Mutating a minibinder against a hydroxyacylglutathione hydrolase domain

The target is a hydroxyacylglutathione hydrolase C-terminal domain-containing protein from Hyphomicrobiales.

Target sequence: GRLFERPAADMWHSFQKLMALPDDTKVYFGHEYTLANARFALTVDPDNAVLSERAARVEKARQANEFTIPTTIGLEKQTNPYMRVVDAGIRRHLGLETASDADVFAEIRTRKDNF

Starting binder: MDPERYEIARMAARDFLADPGAPIVLVLDEDGGDIPFALTPATPTPDGYDFESEAAGRLRLFRDGDDVVLTIRPAAAPDREIVFRFSVAELRRR

Predicted starting complex, target first:
Amino acid sequence: GRLFERPAADMWHSFQKLMALPDDTKVYFGHEYTLANARFALTVDPDNAVLSERAARVEKARQANEFTIPTTIGLEKQTNPYMRVVDAGIRRHLGLETASDADVFAEIRTRKDNF
Amino acid sequence: MDPERYEIARMAARDFLADPGAPIVLVLDEDGGDIPFALTPATPTPDGYDFESEAAGRLRLFRDGDDVVLTIRPAAAPDREIVFRFSVAELRRR
């Protein structure tokens, strides 16, 4: 099977484990996708100032052919929508104010898959 | 080999050499998906980390004498092994 065909519940459990790591944990992406991910994140979390600032830094770095890694778990927790399923702003934007955390995660996954 | 992936592996190896006990996360793109590998010192080995997940595969990051080695066996292709090997001397240069 292919790895990215995993059920959303399995992916959700993986992100919960990551969120338990220390905030200063360095994160290295094995493929440079940070700009596309930042752009997607803004479609579900458009009022997030930290994300907007990160997206601008990433865009500038990519224009200069500079790496955008390592990042940290702390920054990911502030900007990665998969780690921000409890956020009221995201939930309002998605129309899922009262949904379970797992259901919000699954909706974000579906939107990323169609992005 | 993807030059960005090689340099990412090199950065991780350099940081591991400088602080082998610090937790790190590698996020590998397998067929366009993001697969996190969380490397923590939860179960120490003499020379590094060994991580295995049925969903993601097997990843090892360890010092082998004068080298730092990162190996990856993806769950989707368990007979395939990707190996990055860096000399300690190479990692200490800039």
């Amino acid at each position: 099977g292919r790895l990215f065909e995993r059920p959303a519940a399995d992916m959700w459990h993986s992100f919960q484990k990551l969120m338990a790591l220390p905030d200063d944990t360095k994160v290295y992406f094995g493929h440079e996708y940070t700009l596309a991910n930042a752009r997607f994140a803004l479609t579900v979390d458009p009022d997030n100032a930290v994300l907007s600032e990160r997206a601008a830094r990433v865009e500038k770095a990519r224009q200069a052919n500079e790496f955008t890694i390592p990042t940290t778990i702390g920054l990911e927790k502030q900007t990665n929508p998969y780690m921000r399923v409890v956020d009221a702003g995201i939930r309002r934007h998605l129309g899922l104010e009262t949904a379970s955390d797992a259901d919000v995660f699954a909706e974000i996954r579906t939107r990323k898959d169609n992005f | 080999m993807d030059p960005e992936r090689y340099e990412i592996a090199r950065m991780a190896a350099r940081d591991f050499l400088a602080d082998p006990g610090a937790p790190i996360v590698l996020v590998l793109d397998e067929d366009g998906g993001d697969i996190p590998f969380a490397l923590t010192p939860a179960t120490p080995t003499p020379d590094g980390y060994d991580f295995e997940s049925e969903a993601a595969g097997r990843l090892r990051l360890f010092r082998d004498g004068d080298d730092v080695v990162l190996t990856i066996r993806p769950a989707a292709a368990p007979d395939r092994e990707i190996v990055f090997r860096f000399s300690v001397a190479e990692l200490r240069r800039r």

Every structure here is a computed model, and every binding outcome is a prediction rather than a measurement.

Q: How is binding affected by the binder mutations I8→F/V25→N/I35→F?

A: Negatively, the prediction says, so the starting design remains the template, the best design so far. I8, on the binder's first helix, sits against target Y28, F29, G30 and I69. V25, on its first strand, meets target L18 and V27 and makes backbone hydrogen bonds to K26 and Y28. I35 is peripheral. The variant cannot be placed reliably, but extra bulk at 8 or a polar amide at 25 could disturb these largely nonpolar contacts.

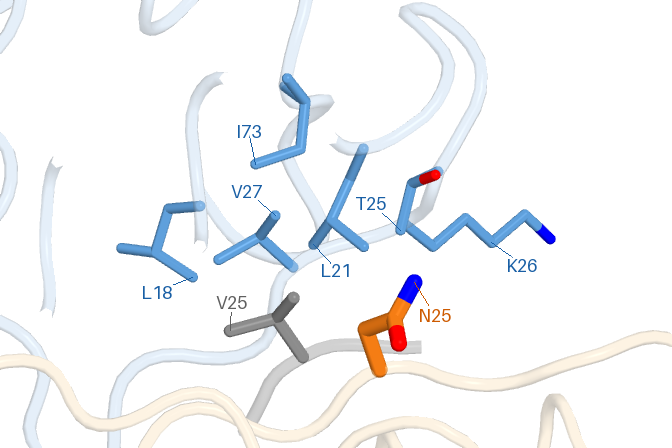
V25→N near target L18, K26 and V27, with the old side chain gray, the new one orange and target residues blue. The close-ups each come from a single predicted structure, whose polar contacts are dashed; a bond that most other predictions lack is treated as absent in the text.

Q: Does E4→W/D15→I/A76→M leave binding intact?

A: No, predicted binding is badly impaired, and no dependable complex emerges. E4 only grazes the target and A76 has no steady contact. D15, however, makes a salt bridge with target K26 and a hydrogen bond to Y28. Isoleucine can make neither, so that mutation is the likeliest culprit.

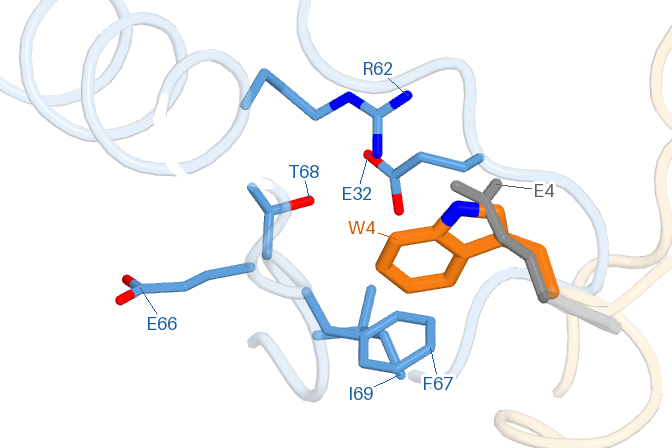
E4→W, overlaid on the template's pose, near target E32 and F67.

Q: Does D2→I/E30→Q/A76→S compromise recognition of the target?

A: No, predicted recognition is about the same, and the template stays. All three positions start without steady contacts. I2 now brushes target F67 and Q30 brushes R6, apparently too lightly to matter.

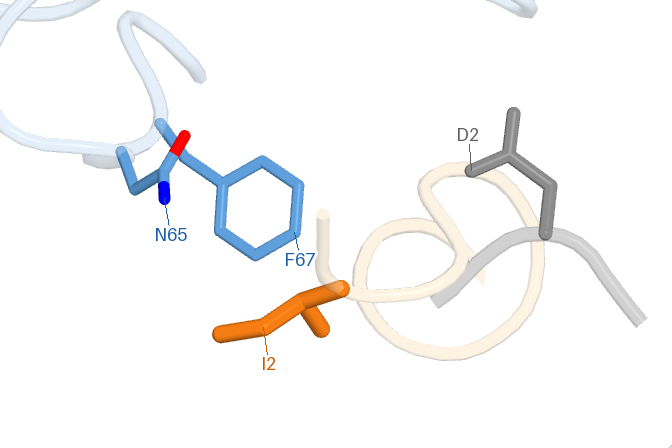
D2→I beside target N65 and F67.

Q: How is binding affected by G33→Y/A38→E/A77→D?

A: Positively in the model, and this variant becomes the template. On the binder's second strand, Y33 rests against target R6, where glycine had no steady contact. An aromatic ring suits arginine's long, flat-tipped side chain and may explain the gain, since E38 only skims target L21 and D77 stays clear. Binder P23 also gains a backbone hydrogen bond to target K26, while D15 loses its salt bridge.

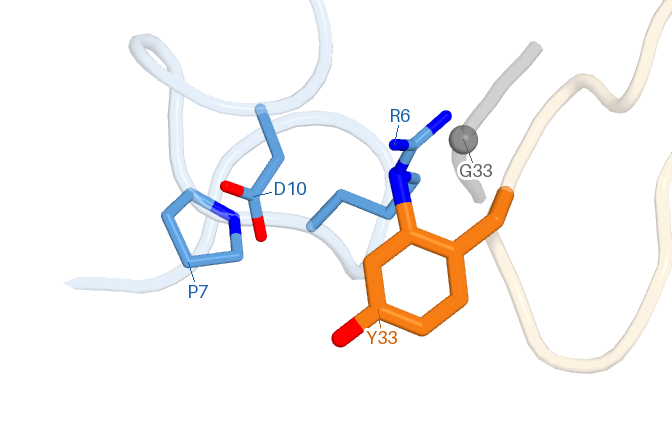
G33→Y beside target R6, P7 and D10.

Q: Does I24→Q/E38→N leave binding intact?

A: No, it impairs predicted binding. Q24, on the first strand, keeps isoleucine's contact with target Y28 and adds K26, while N38 moves closer to target L21. The extra contact doesn't explain the loss, though polar amides may be poor partners for these nonpolar surfaces.

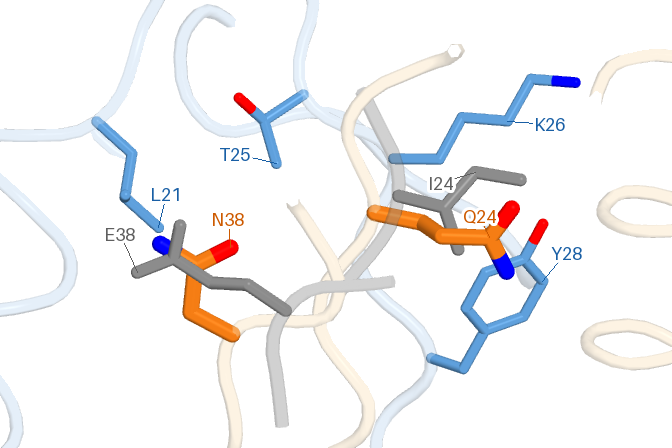
I24→Q/E38→N near target L21, K26 and Y28.

Q: Does D34→W/I35→L/E52→W compromise recognition of the target?

A: Yes, modelled recognition suffers. None of these residues holds a steady contact before or after, yet the binder shifts. I8 leaves target Y28, P36 leaves L18, and P23 loses its backbone bond to K26. The cost seems indirect, and a restored D15 salt bridge doesn't make up for it.

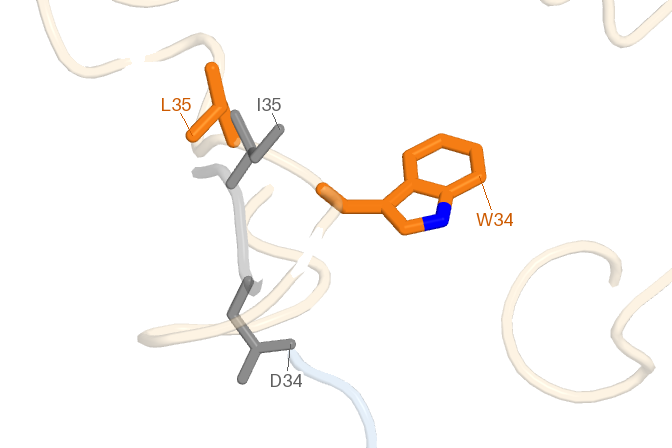
D34→W/I35→L, with no target residue close enough to draw.

Q: How is binding affected by I8→Q/V25→D/L26→W?

A: Very negatively, by prediction, with no trustworthy placement of the binder. Q8 brings a polar group to the patch around target Y28 and I69, D25 brings a charge next to target L18, and W26 greatly enlarges a residue that only grazed Y28. Burying polar groups is costly, so either of the first two could be responsible.

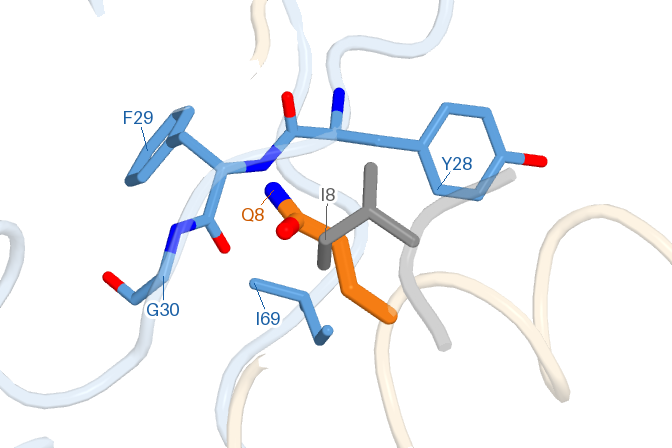
I8→Q against target Y28, F29, G30 and I69.

Q: Does E7→D/Y33→N leave binding intact?

A: No, binding is expected to weaken. The shorter D7, on the first helix, still reaches target F67, but N33 only brushes E5 and R6 where tyrosine lay against R6. That supports a role for the ring, although binder P23 also loses its backbone bond.

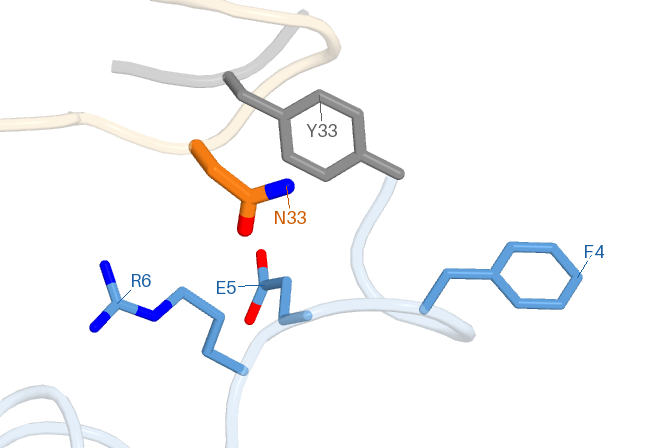
Y33→N near target F4, E5 and R6.

Q: Does V27→I/Y33→L/D34→E compromise recognition of the target?

A: Yes, predicted recognition is compromised. I27, on the first strand, keeps valine's contact with target F29 and its backbone bond to Y28, but drops the bond to G30. L33 gives up target R6, and E34 reaches the target's own Y33. The binder shifts, taking I8 off target Y28. Removing the ring at binder position 33 is again a plausible cause.

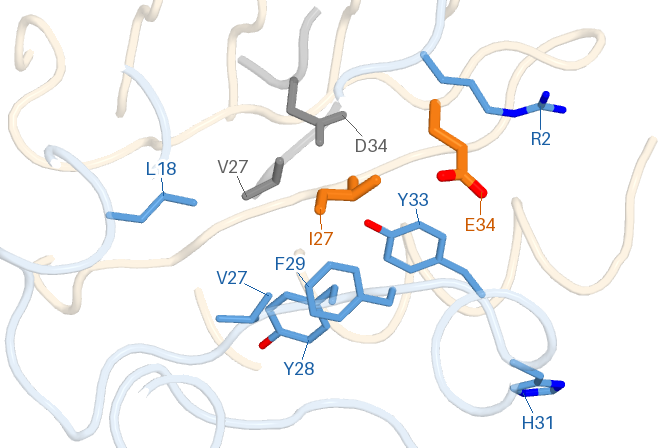
V27→I/D34→E near target L18, Y28, F29 and Y33.

Q: How is binding affected by A12→W/D34→N/P36→I?

A: It isn't, really, as far as the model can tell, so the template stays. W12 touches target Y28 as alanine did, N34 has no steady partner, and I36 adds target S14 to proline's contact with L18. The binder shifts, apparently accommodating the bulk without profiting from it.

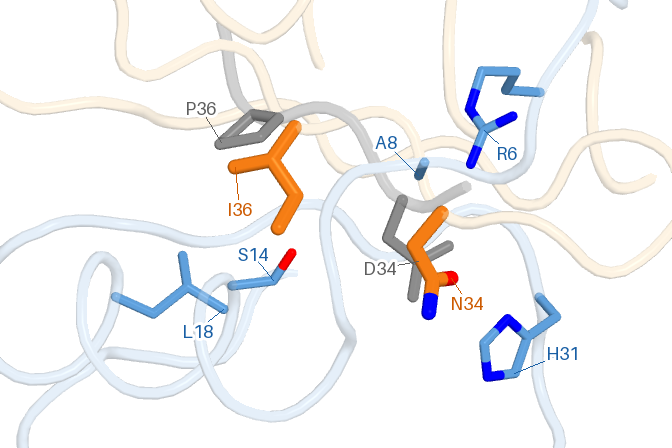
P36→I/D34→N near target R6, S14 and L18.

Q: Does E4→I/V27→I/D31→Y leave binding intact?

A: No, computed binding weakens. I4, on the first helix, trades target H31 for F67 and removes a negative charge close to target E32, which ought to help. But I27 again lacks the backbone bond to target G30, and Y31 finds no steady partner. Binder I8 also leaves target Y28 and P36 leaves L18, losses that may outweigh the relief.

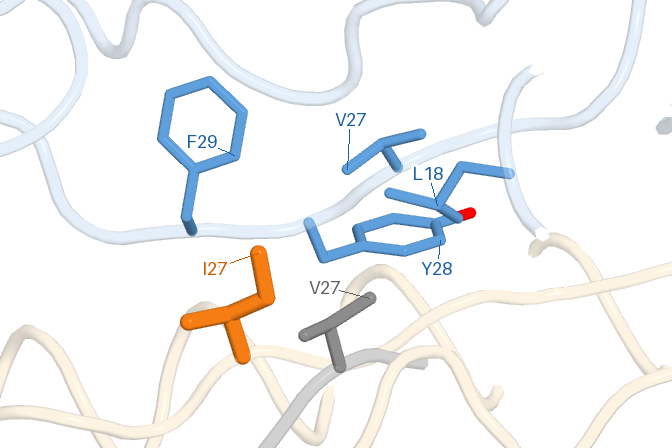
V27→I near target L18, V27, Y28 and F29.

Q: Does E7→D/I8→E/A12→S compromise recognition of the target?

A: Yes, severely in the prediction, which finds no convincing complex. All three lie on the first helix, facing target F67, I69 and Y28. D7 has already proved able to keep its contact, so suspicion falls mainly on E8, a charge where isoleucine covered a nonpolar patch. S12 adds further polarity beside target Y28.

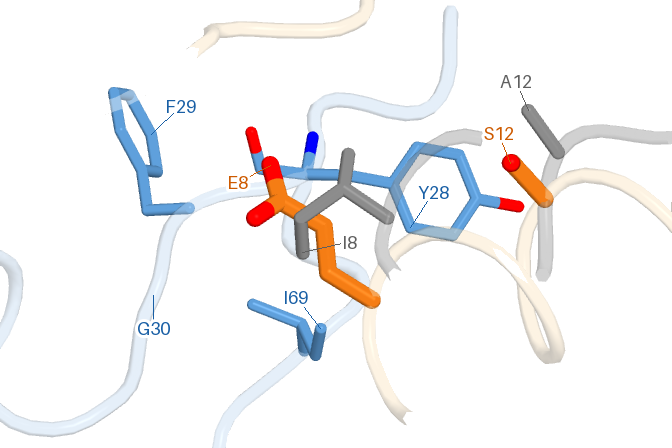
I8→E/A12→S against target Y28, F29, G30 and I69.

Q: How is binding affected by I24→G/V27→I/F51→L?

A: Predicted binding improves, making this the new template. G24 gives up target Y28, and L51, in a loop, has no steady contact. I27 reaches target L3 and V27 as well as F29, and binder D34 now meets target G1. The larger side chain may fill this nonpolar site better, but V27→I also appears in two weaker variants, so any benefit seems to depend on its company.

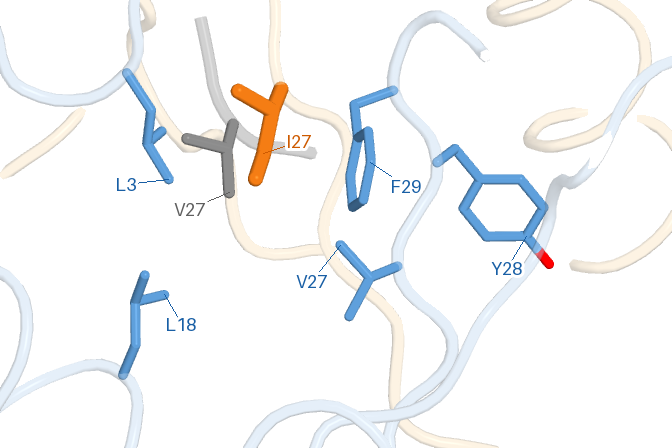
V27→I among target L3, L18, V27 and F29.

Q: Does A12→P/D29→E/E38→A leave binding intact?

A: No, predicted binding falls sharply and the binder's position becomes uncertain. D29 touches target G1 and E38 only skims L21. A12 faces target Y28 from within the first helix, where proline, lacking a backbone NH, could distort the main chain. That is the likeliest explanation.

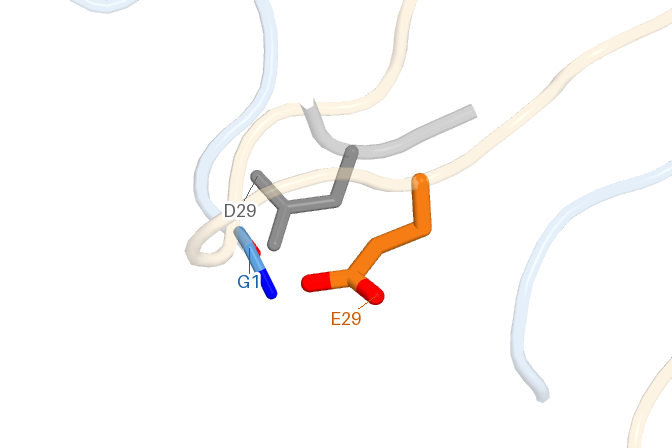
D29→E, overlaid on the template's pose, beside target G1.

Q: Does A12→W/D15→V/V25→M compromise recognition of the target?

A: Yes, modelled recognition is heavily compromised, with no credible arrangement of the pair. W12 was tolerated earlier, which points toward the other two. V15 cannot reproduce aspartate's bonds to target K26 and Y28. M25 replaces a compact, strand-favoring valine with a long, flexible side chain just where the two backbones pair.

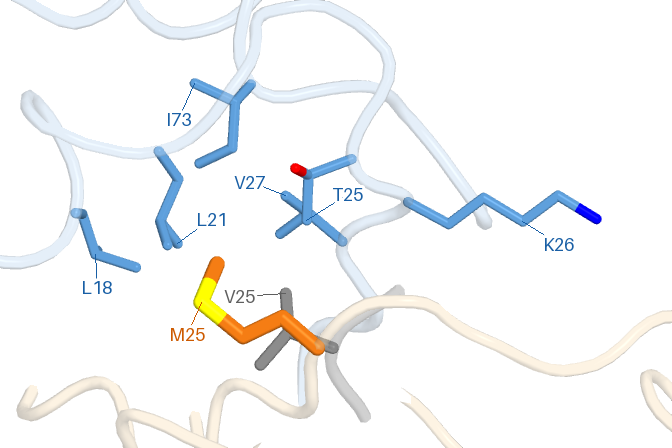
V25→M near target L18, L21, K26 and V27.

Q: How is binding affected by D34→W/P36→A?

A: Very positively, according to the model, and this becomes the template. The binder shifts. D34 lay against target G1, R2 and L3, whereas W34 nestles among F4, A8, M11, S14, F15 and F29, a largely nonpolar pocket suited to a big ring, and its backbone bonds to R6 instead of R2. A36 keeps proline's contact with target F4 and adds backbone hydrogen bonds with L3 and F4.

D34→W made no steady contact earlier, with proline at 36 and a different template. Alanine restores a backbone NH, so it may let the second strand pair with the target and seat the tryptophan, though neither mutation is tested alone.

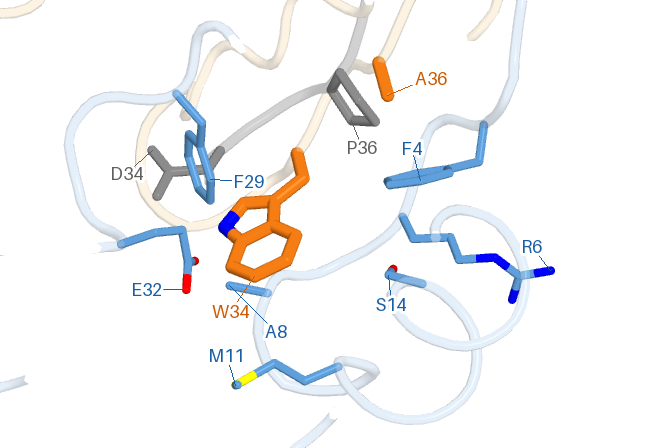
D34→W/P36→A among target F4, R6, A8, M11, S14 and F29.

Q: Does M11→R/T40→D/A55→S leave binding intact?

A: No, a large loss is predicted. Binder M11, on the first helix, lies against target Y28 and I69. Arginine leaves Y28, touches F67 and hydrogen-bonds to the backbone of I69, perhaps a poor trade for nonpolar contact. D40 and S55 only graze the target, but binder W34 loses target F4 and G32 loses its backbone bond to A8, which may contribute.

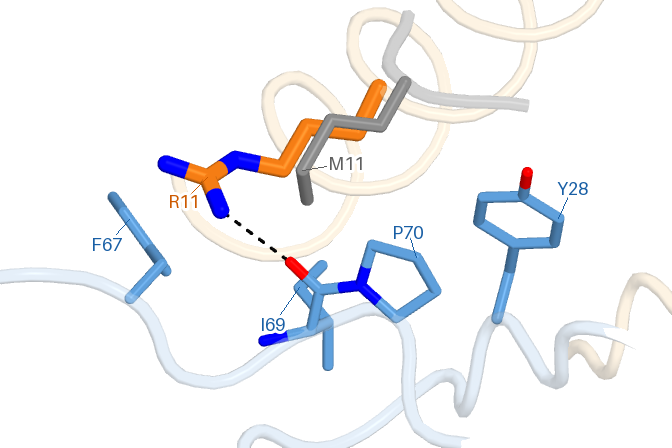
M11→R near target Y28, F67, I69 and P70.

Q: Does I35→L/T40→D/E52→W compromise recognition of the target?

A: Yes, predicted recognition is much poorer. L35 keeps the contact with target E5, and D40 grazes G1 as threonine did. W52 abandons glutamate's contacts with target G1 and R2, plausibly losing a charge attraction, and binder P23 and V25 slip off target T25. Each of these mutations has appeared in another weaker variant, so the blame can't be separated.

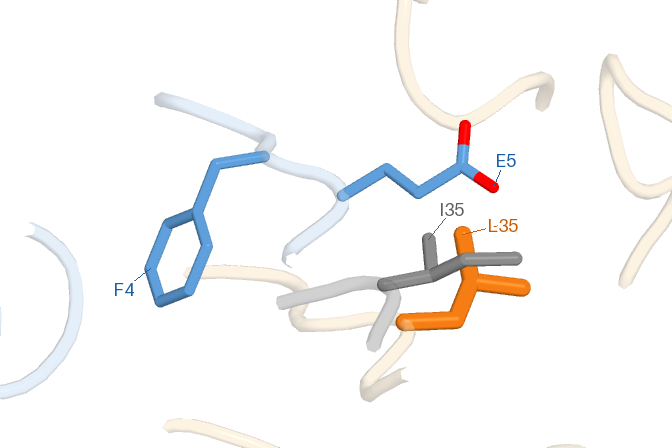
I35→L beside target F4 and E5.

Q: How is binding affected by P23→Q/Y33→D/A56→K?

A: Very negatively in the prediction. Q23 touches target P22 but loses proline's contacts with D24 and T25 and the backbone bond to K26. D33 loses tyrosine's hold on target E5, R6 and P7, and K56 has no steady partner. The binder shifts, pulling V25 from target L21, T25 and V27. Both strands seem to lose support.

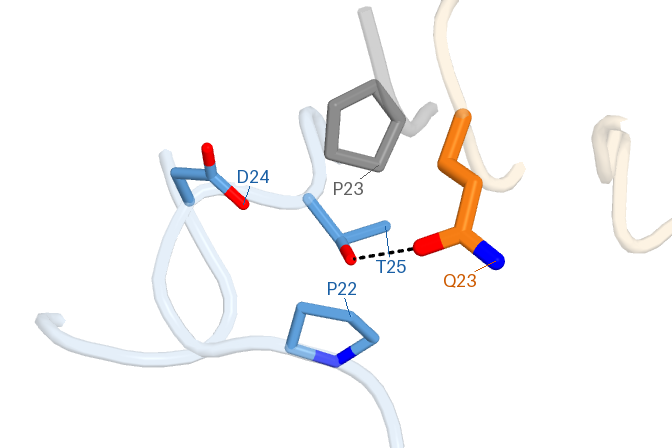
P23→Q near target P22, D24 and T25.

The best design overall carries I24→G/V27→I/G33→Y/D34→W/P36→A/A38→E/F51→L/A77→D. It is predicted to bind far better than the start, with a confidently modelled interface.

Final binder: MDPERYEIARMAARDFLADPGAPGVLILDEDGYWIAFELTPATPTPDGYDLESEAAGRLRLFRDGDDVVLTIRPAADPDREIVFRFSVAELRRR

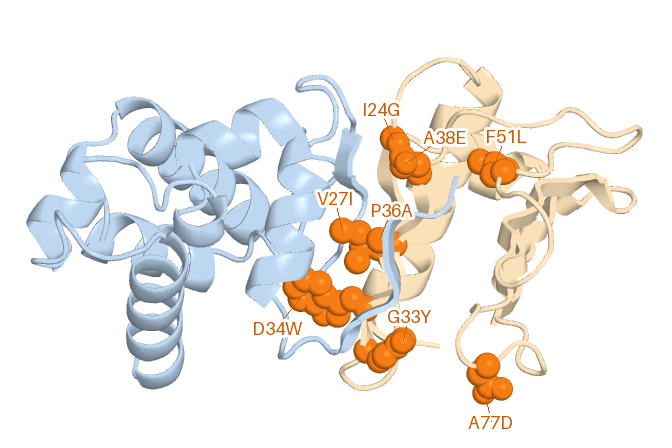
The final complex, with the target pale blue, the binder pale orange and side chains that differ from the start as orange spheres.

So what does this target want? Mutations always came in groups, but the predictions favor nonpolar side chains on the binder's first helix, I8 and M11, against target Y28 and I69, with D15 placed to bond with K26 and Y28. On the first strand they favor compact, branched residues at 25 and 27, with the backbone paired to target K26 and Y28 and with P23 just ahead. On the second strand they favor an aromatic Y33 against target R6, W34 in the pocket lined by target F4, M11, F15 and F29, and a residue at 36, here alanine, whose backbone can pair with target L3 and F4.

The predictions argue against polar or charged residues at binder positions 8, 11 and 25, extra bulk at 8 and 25, proline in the first helix, a nonpolar residue at 15, and removing the ring at 33. Large side chains away from the interface show no sign of helping, and even W34 looks useful only when the strand can deliver it to its pocket.